# Designing a minibinder against a putative Se/S carrier protein-like domain

The target was the putative Se/S carrier protein-like domain-containing protein of Caloramator mitchellensis.

Target sequence: MRNYILFTSYNNGLRLSSILKDSGIKHTISPTPRELSTCCGISIMYEKNDEDEIKRLVEEKKVEVLGFFTLDKEIKSFYK

Starting minibinder: GPGSRVRMTRNQAAFLIGIGVQNDDDELINLGESAMKAGSASASQLAIIRRLIEKLMKKNPDDEEQMEMFEFMMEIIEEKQEALQ

Here is the predicted structure of the unmutated complex.
Amino acid sequence: MRNYILFTSYNNGLRLSSILKDSGIKHTISPTPRELSTCCGISIMYEKNDEDEIKRLVEEKKVEVLGFFTLDKEIKSFYK
Amino acid sequence: GPGSRVRMTRNQAAFLIGIGVQNDDDELINLGESAMKAGSASASQLAIIRRLIEKLMKKNPDDEEQMEMFEFMMEIIEEKQEALQ
């Protein structure tokens, strides 16, 4: 199971990544999985245990996100 | 030739910028931003990007999620280098 945060603009993704880095929260910038429809080419992978804290930071810092999504393991396709 | 250019989608350029930001690599960020602005990359830019990603792979061998992302980007770079041959 992998958890993704999606964005309408890559700048929103970079902003959230900076906030998560400052907070010491593990995350990985990833291309958006093909199974998750989006117009933006990056997403953030994160650990499920951090989800509530990430949602709190998103609200506090007013970061625009498209949503939080979970996919089964073995994702083979990404948007190139 | 070394001045020939290949198309870079906005998604590909954004992903390259993201890798650079996540790893504090200013050179990679600058290359990604240049590719975003131009919609393309030259053969020499691809070679530099490849070298920078390879260096990041050496520095982060135990970060499985990032290694997958580096390998994905390397596949993109290799396809573009082949297209320029």
């Amino acid at each position: 199971m992998r958890n993704y945060i999606l964005f309408t603009s890559y700048n929103n993704g970079l902003r959230l990544s900076s906030i998560l880095k400052d907070s010491g929260i593990k995350h990985t910038i990833s291309p958006t999985p093909r199974e998750l429809s989006t117009c933006c080419g990056i997403s953030i992978m994160y650990e499920k245990n951090d989800e509530d804290e990430i949602k709190r930071l998103v609200e506090e810092k007013k970061v625009e996100v498209l949503g939080f999504f979970t996919l089964d393991k073995e994702i083979k396709s990404f948007y190139k | 030739g070394p001045g020939s250019r290949v198309r870079m989608t906005r998604n590909q350029a954004a992903f390259l910028i993201g890798i650079g930001v996540q790893n504090d690599d200013d050179e990679l960020i600058n290359l990604g931003e240049s590719a975003m602005k131009a919609g393309s990359a030259s053969a020499s830019q691809l070679a530099i990007i490849r070298r920078l990603i390879e260096k990041l792979m050496k520095k982060n061998p135990d970060d499985e999620e990032q290694m997958e992302m580096f390998e994905f980007m390397m596949e993109i770079i290799e396809e573009k280098q082949e297209a320029l041959q």

All structures and binding changes were predicted computationally, and none was confirmed by measurement.

## F15→Q

In the F15→Q mutant, predicted recognition of the target was poorer than in the starting design, which remained the incumbent, or best design so far. On the binder's first helix, F15 had rested against target S30 and P31. Glutamine kept those neighbors and hydrogen-bonded to the target's I29 backbone, while binder M69 lost target M45. In this setting, the new bond apparently did not repay the loss of nonpolar surface.

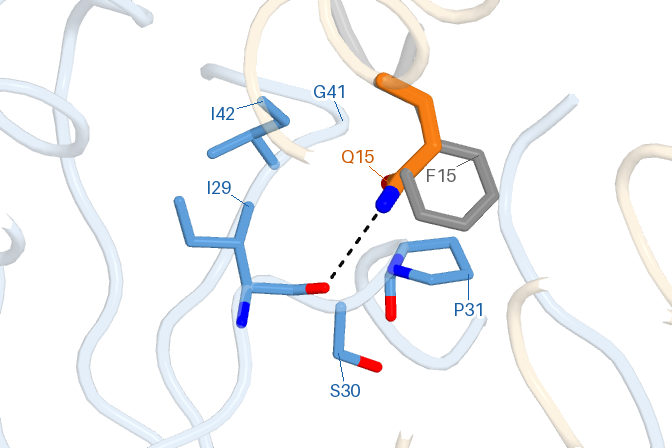
F15→Q near target I29, S30 and P31, with the old side chain gray, the new one orange and target residues blue. In every panel, a dashed line is a polar contact in that particular model; only those that persist from model to model count as bonds in the text.

## A14→I/M69→F

Judged against the incumbent, A14→I/M69→F conferred improved predicted binding and was carried forward. Binder A14 had reached only target Y10, whereas isoleucine also met G41 and I42. On the fourth helix, phenylalanine kept methionine's contacts with target S30, P31, M45 and F78 and added T28. Although binder I17 lost target Y10, the larger hydrophobic side chains probably filled the interface better. Their contributions could not be separated.

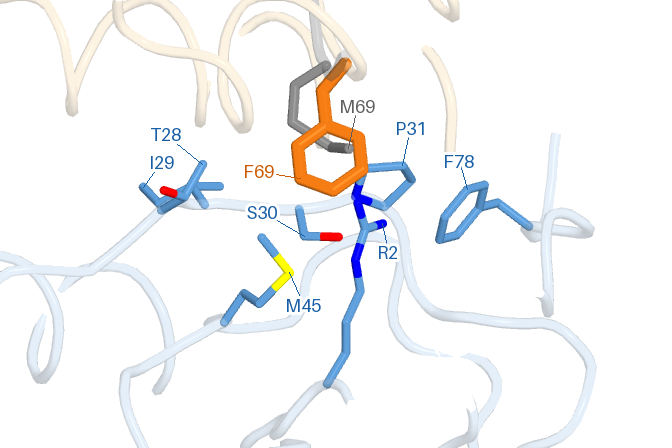
M69→F among target T28, S30, P31, M45 and F78.

## F69→Y

With F69→Y in place, the binder was predicted to hold the target more loosely, so F69 stayed. Tyrosine preserved the ring's contacts and added a hydrogen bond to target S30, but binder E65 lost its salt bridge to target K26. Burying a hydroxyl means stripping away its water, a cost the new bond may not have covered.

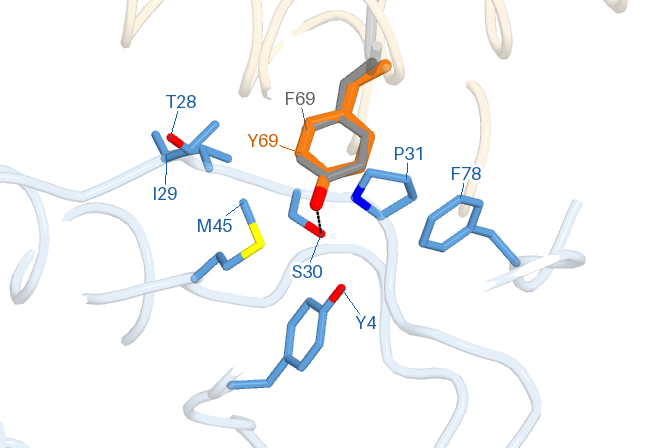
F69→Y beside target T28, S30, P31 and M45.

## R10→Y

The modeled complex suggested that R10→Y tightened binding, and this mutant became the incumbent. Binder R10, on the first helix, had only grazed the target's Y10, while the new tyrosine lay against it. Binder F15 also traded target I29 and S30 for G41 and I42, and binder N11 reached target K80. The gain could have come from the ring, the removal of arginine or this resettling.

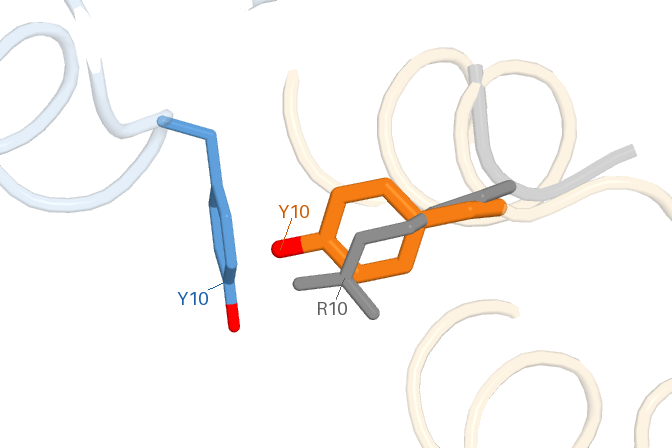
Binder R10→Y next to the target's Y10.

## Y10→M/F15→E/V21→Q/E65→I

Y10→M/F15→E/V21→Q/E65→I appeared to compromise predicted binding severely and was discarded. Binder M10 still met target Y10, but E15 kept only target P31, losing G41, I42 and K80. The binder shifted, with its Q21 hydrogen-bonding to target S17 and the I29 backbone, and its I65 lying by target E74 and K76 instead of T28 and M45. A charge in the largely nonpolar site of binder F15 was one plausible cause.

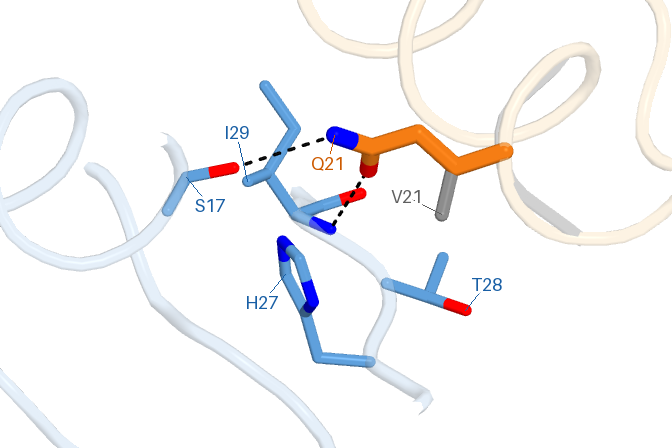
V21→Q near target S17, T28 and I29, with the old binder laid onto the new pose.

## F72→Y

In the F72→Y mutant, predicted recognition was far poorer than in the incumbent. Binder F72, on the fourth helix, had nestled among target P31, F78 and K80, but tyrosine retained only P31. Binder N11 and F15 also lost target K80. The site seemed unable to accommodate an added hydroxyl without disturbing its neighbors.

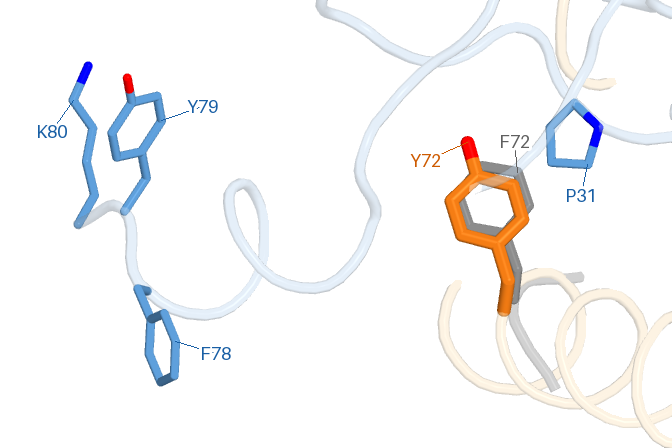
F72→Y beside target P31, F78 and K80.

## F72→L

Against the same incumbent, F72→L conferred greatly diminished binding in the prediction. Leucine scarcely reached target P31 and lost F78 and K80 altogether. Since leucine is also hydrophobic, the site probably needed phenylalanine's reach and flat shape as well as its nonpolar character. F72 was retained.

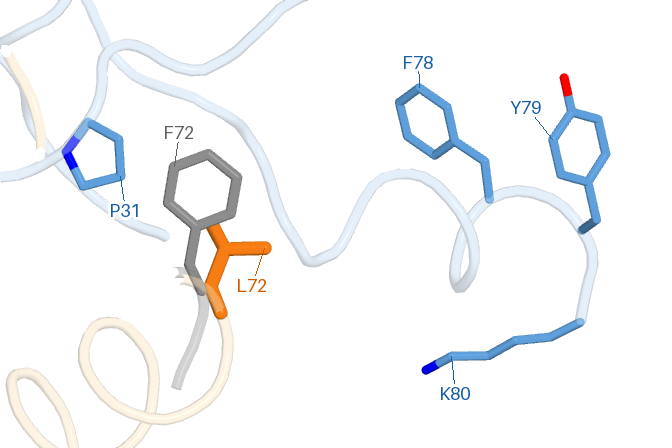
F72→L near target P31, F78 and K80.

## Y10→F/Q22→V/E68→L/F69→P

Carrying Y10→F/Q22→V/E68→L/F69→P, the binder was expected to bind far more loosely, and the incumbent stood. No reliable placement emerged, so only the old contacts could be read. Binder Q22 had hydrogen-bonded to the backbone of target H27 and I29, and binder E68 had formed a salt bridge with target R2. Valine and leucine can do neither, and proline at 69 risked breaking the fourth helix.

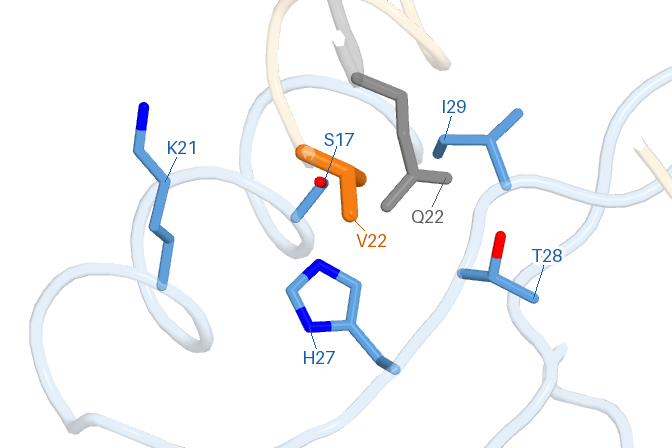
Q22→V with target H27, T28 and I29.

## I14→M/F15→I

The model suggested that I14→M/F15→I loosened binding greatly, and it was set aside. Binder M14 kept target Y10 but lost G41 and I42. Binder I15 merely brushed target G41, I42 and Y79, where phenylalanine had made close contacts from P31 to K80. The pair stayed hydrophobic but apparently had the wrong shapes for this surface.

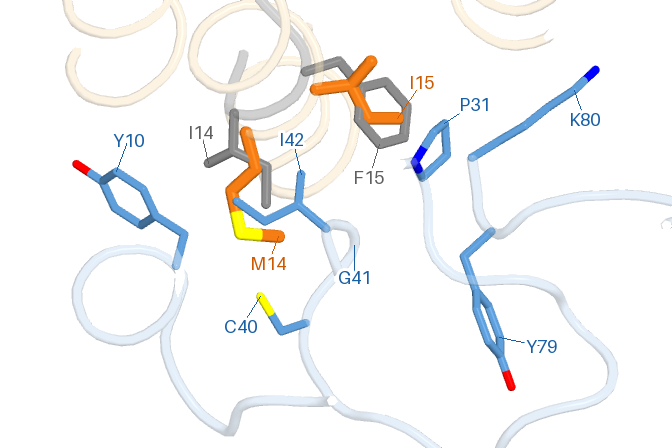
I14→M/F15→I near target Y10, P31, G41 and I42.

## Q22→V/M36→V

Q22→V/M36→V appeared to damage computed binding badly and was dropped, with no dependable arrangement of the complex. Valine could not reproduce binder Q22's bonds to the target backbone, and was probably too short to replace M36, which had reached target Y10 from the second helix. Q22→V had now featured in repeated heavy losses, though never alone.

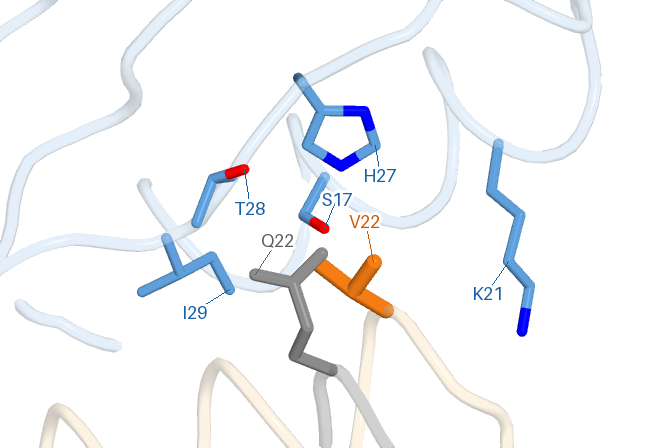
Q22→V with target H27, T28 and I29.

## G18→E/Q22→N/E65→D/I76→V

In the G18→E/Q22→N/E65→D/I76→V mutant, modeled recognition was far poorer, leaving the incumbent unchanged. Binder E18 put a charge against hydrophobic target I29 and I42, where glycine had hardly made contact. The shorter binder N22 still bonded to target I29's backbone but lost H27's, and binder V76 drew away from target K80. Binder D65 gained a salt bridge to target R2, evidently too little compensation.

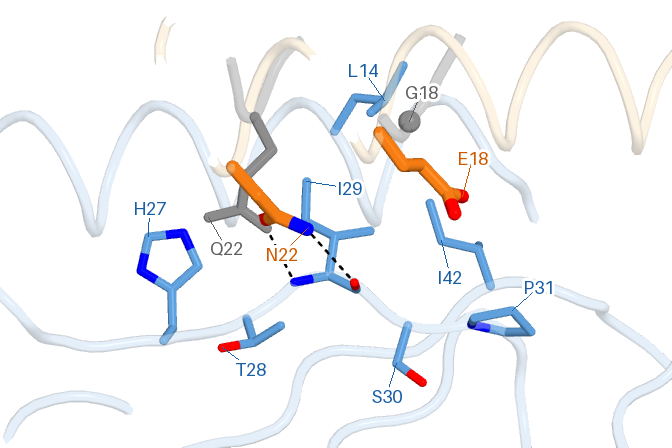
G18→E/Q22→N near target H27, I29 and I42.

## F15→Q/V21→H/S40→E/E65→K

Judged against the incumbent, F15→Q/V21→H/S40→E/E65→K conferred improved predicted binding, and all its replacements were carried forward. Binder Q15 gave up target P31 and K80 but stayed against G41 and I42, hydrogen-bonding to the backbone of G41 and Y79. Binder H21 kept target L14 and bonded to S18, relinquishing valine's contacts with I29 and K21. Binder K65 kept target T28 and M45 and paired with E47, whose charge glutamate had shared. Position 40 made no stable target contact before or after.

F15→Q alone had fared worse in the starting design, where it found different partners. Either its value depended on context or the accompanying replacements outweighed it.

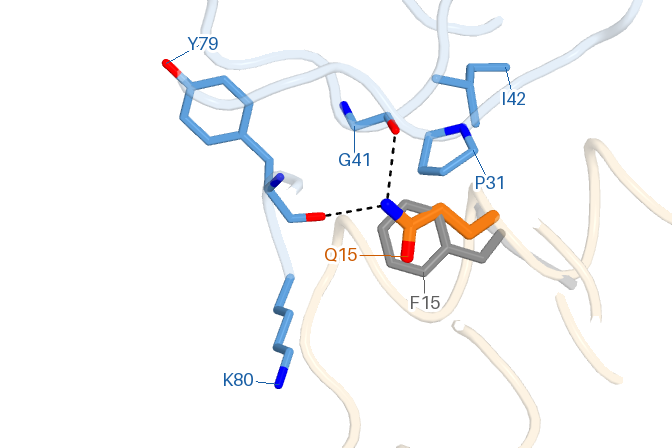
F15→Q beside target G41, I42 and Y79.

## Q12→W/I14→F/Q15→T/F69→V

With Q12→W/I14→F/Q15→T/F69→V, the binder was predicted to bind far more loosely than the new incumbent, which stayed. Binder Q12 had been peripheral, and tryptophan found no lasting partner. As the binder shifted, its F14 exchanged target I42 for C40, its T15 lacked glutamine's backbone bonds, and its V69 lost target I29 and P31. Enlarging one central side chain while shrinking others probably spoiled the fit.

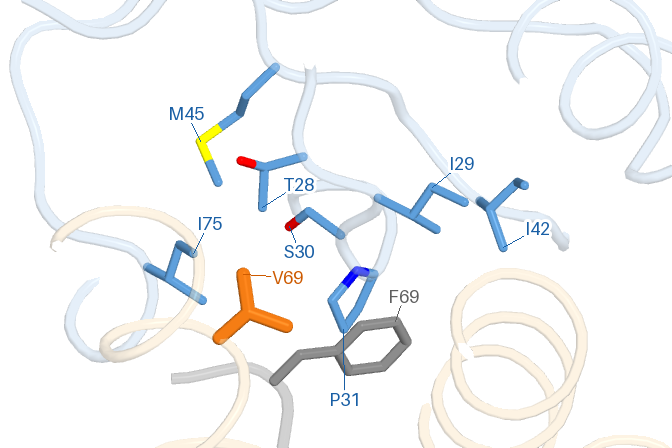
F69→V near target I29, S30, P31 and I75.

## N11→L/Q12→E/I14→M/F69→L

The prediction suggested that N11→L/Q12→E/I14→M/F69→L loosened binding greatly, and it was not kept. The binder could not be positioned with any certainty. Leucine removed the amide of binder N11, which had bonded to target G41's backbone, and the hydrophobic anchors at binder positions 14 and 69 were reshaped. Any of these could have contributed.

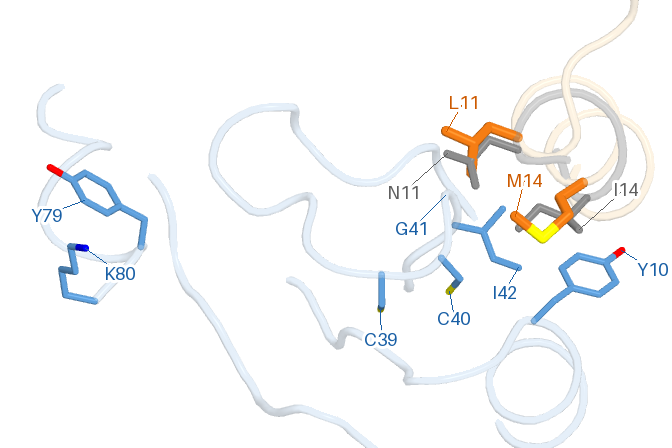
N11→L/I14→M with target Y10, G41, I42 and K80.

## I14→A/Q15→F/H21→V/F69→M

I14→A/Q15→F/H21→V/F69→M, which restored starting residues, appeared to cut predicted binding sharply and was rejected. Binder A14 lost target G41 and I42, binder F15 returned to target S30 and P31 without glutamine's backbone bonds, and binder V21 lost target S18. Binder M69 swapped target I29 for M45. The result supported the incumbent's residues as a group.

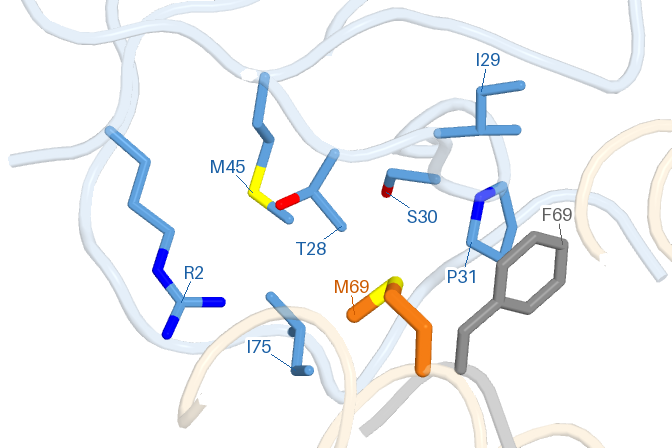
F69→M near target I29, S30, P31 and M45.

## Y10→H

In the Y10→H mutant, predicted recognition was about equal to that of the incumbent, which kept its tyrosine. Histidine made no consistent contact with the target's Y10, and binder I14 lost target G41, so the contacts did not explain the tie. The earlier benefit of R10→Y may have owed more to removing arginine than to contact between rings.

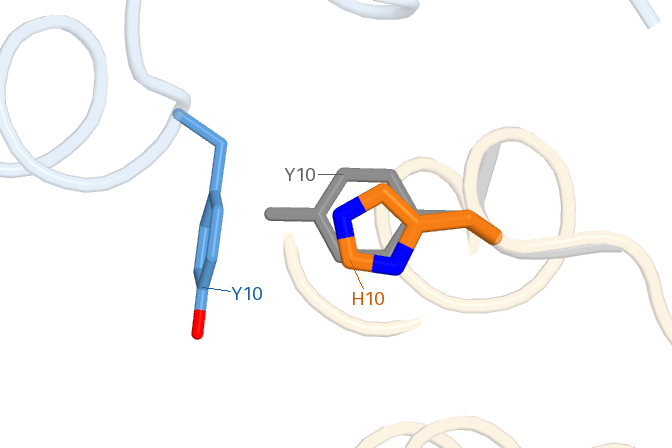
Binder Y10→H next to the target's Y10.

## I14→L/I17→V/D24→V/E68→L

Relative to the incumbent, I14→L/I17→V/D24→V/E68→L conferred much diminished predicted binding and was discarded. No trustworthy binding geometry was found. The replacements altered binder I14 and I17, both of which had touched target Y10, and removed the charges that paired binder D24 with target K21 and binder E68 with target R2. Individual blame could not be assigned.

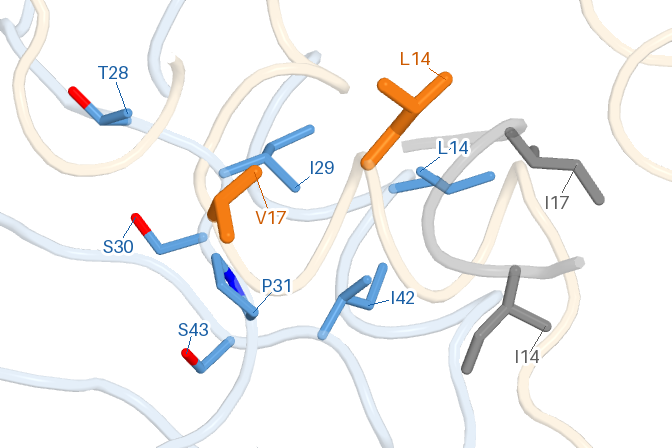
I14→L/I17→V near target L14, I29 and I42, with the mutant laid onto the earlier design's pose.

## T9→E/D24→I

Once given T9→E/D24→I, the binder was expected to bind far more loosely, and the incumbent held. Both positions lay in binder loops. Threonine had only skimmed target K80, and glutamate formed no stable contact with it. Isoleucine abolished binder D24's salt bridge to target K21, and binder N11 lost target K80. The missing charge pair was a plausible cause, though it was not isolated.

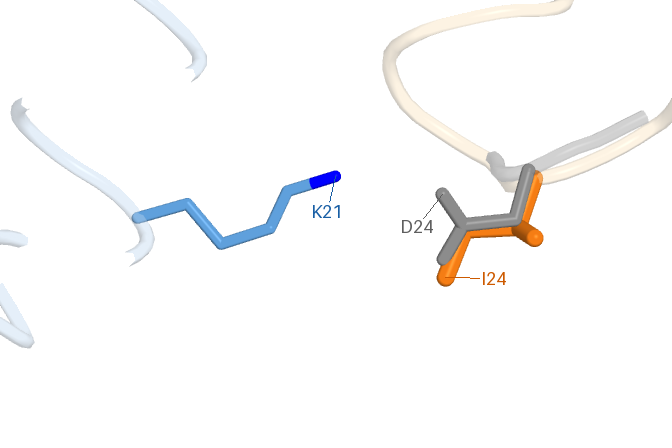
D24→I beside target K21.

## G18→L/F69→M

The modeling suggested that G18→L/F69→M loosened binding greatly, with no credible placement of the binder, and it was not adopted. Binder G18 had sat near target L14 and I29, where leucine may have been too bulky. Methionine also removed the ring that binder F69 had laid against target I29, S30 and P31, so crowding was only one possible explanation.

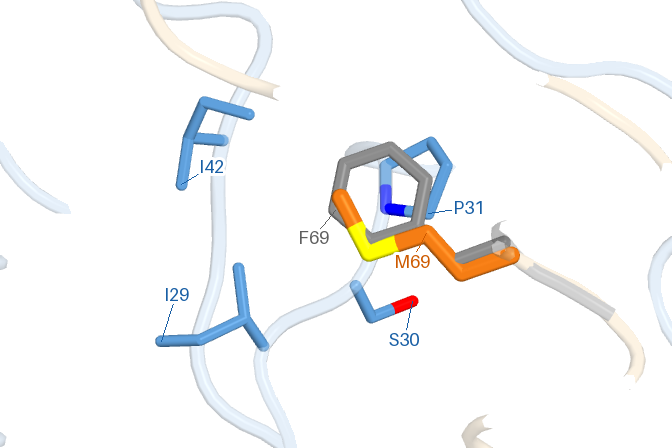
F69→M with target I29, S30, P31 and I42.

## The best design

The best design combined R10→Y/A14→I/F15→Q/V21→H/S40→E/E65→K/M69→F. It had a confidently modeled interface and far better predicted binding than the start.

Final minibinder: GPGSRVRMTYNQAIQLIGIGHQNDDDELINLGESAMKAGEASASQLAIIRRLIEKLMKKNPDDEKQMEFFEFMMEIIEEKQEALQ

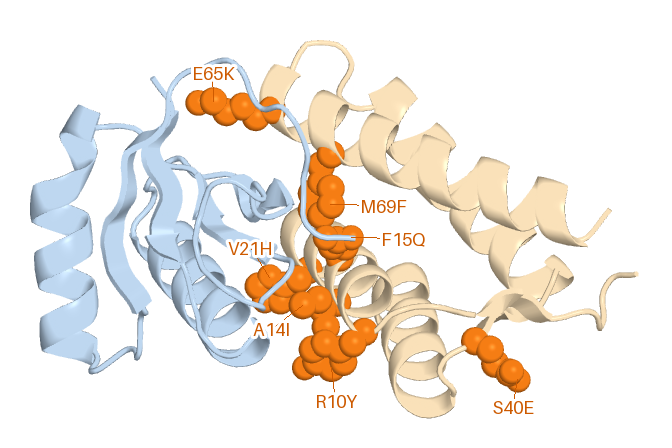
The final complex, with the target pale blue, the binder pale orange and side chains differing from the start as orange spheres.

## What the predictions favored

The predictions favored closely fitted hydrophobic side chains on the binder's first and fourth helices. The clearest cases were phenylalanine at 72, against target P31, F78 and K80, and at 69, against target I29, S30 and P31. Isoleucine at 14, spanning target Y10, G41 and I42, had support only in combination. Position 10 accepted tyrosine or histidine.

Around these, the favored design aimed amides at the target backbone: binder N11 at G41, Q15 at G41 and Y79, and Q22 at H27 and I29. Binder H21 bonded to target S18. Opposite charges paired binder D24 with target K21, binder K65 with target E47, and binder E68 with target R2. None of these polar residues was shown to help on its own.

Single replacements argued against tyrosine at binder position 69 or 72, leucine at 72 and arginine at 10. Combined replacements suggested, less firmly, that a binder should avoid enlarging G18, shortening Q22, or exchanging its amides and paired charges for hydrophobic side chains.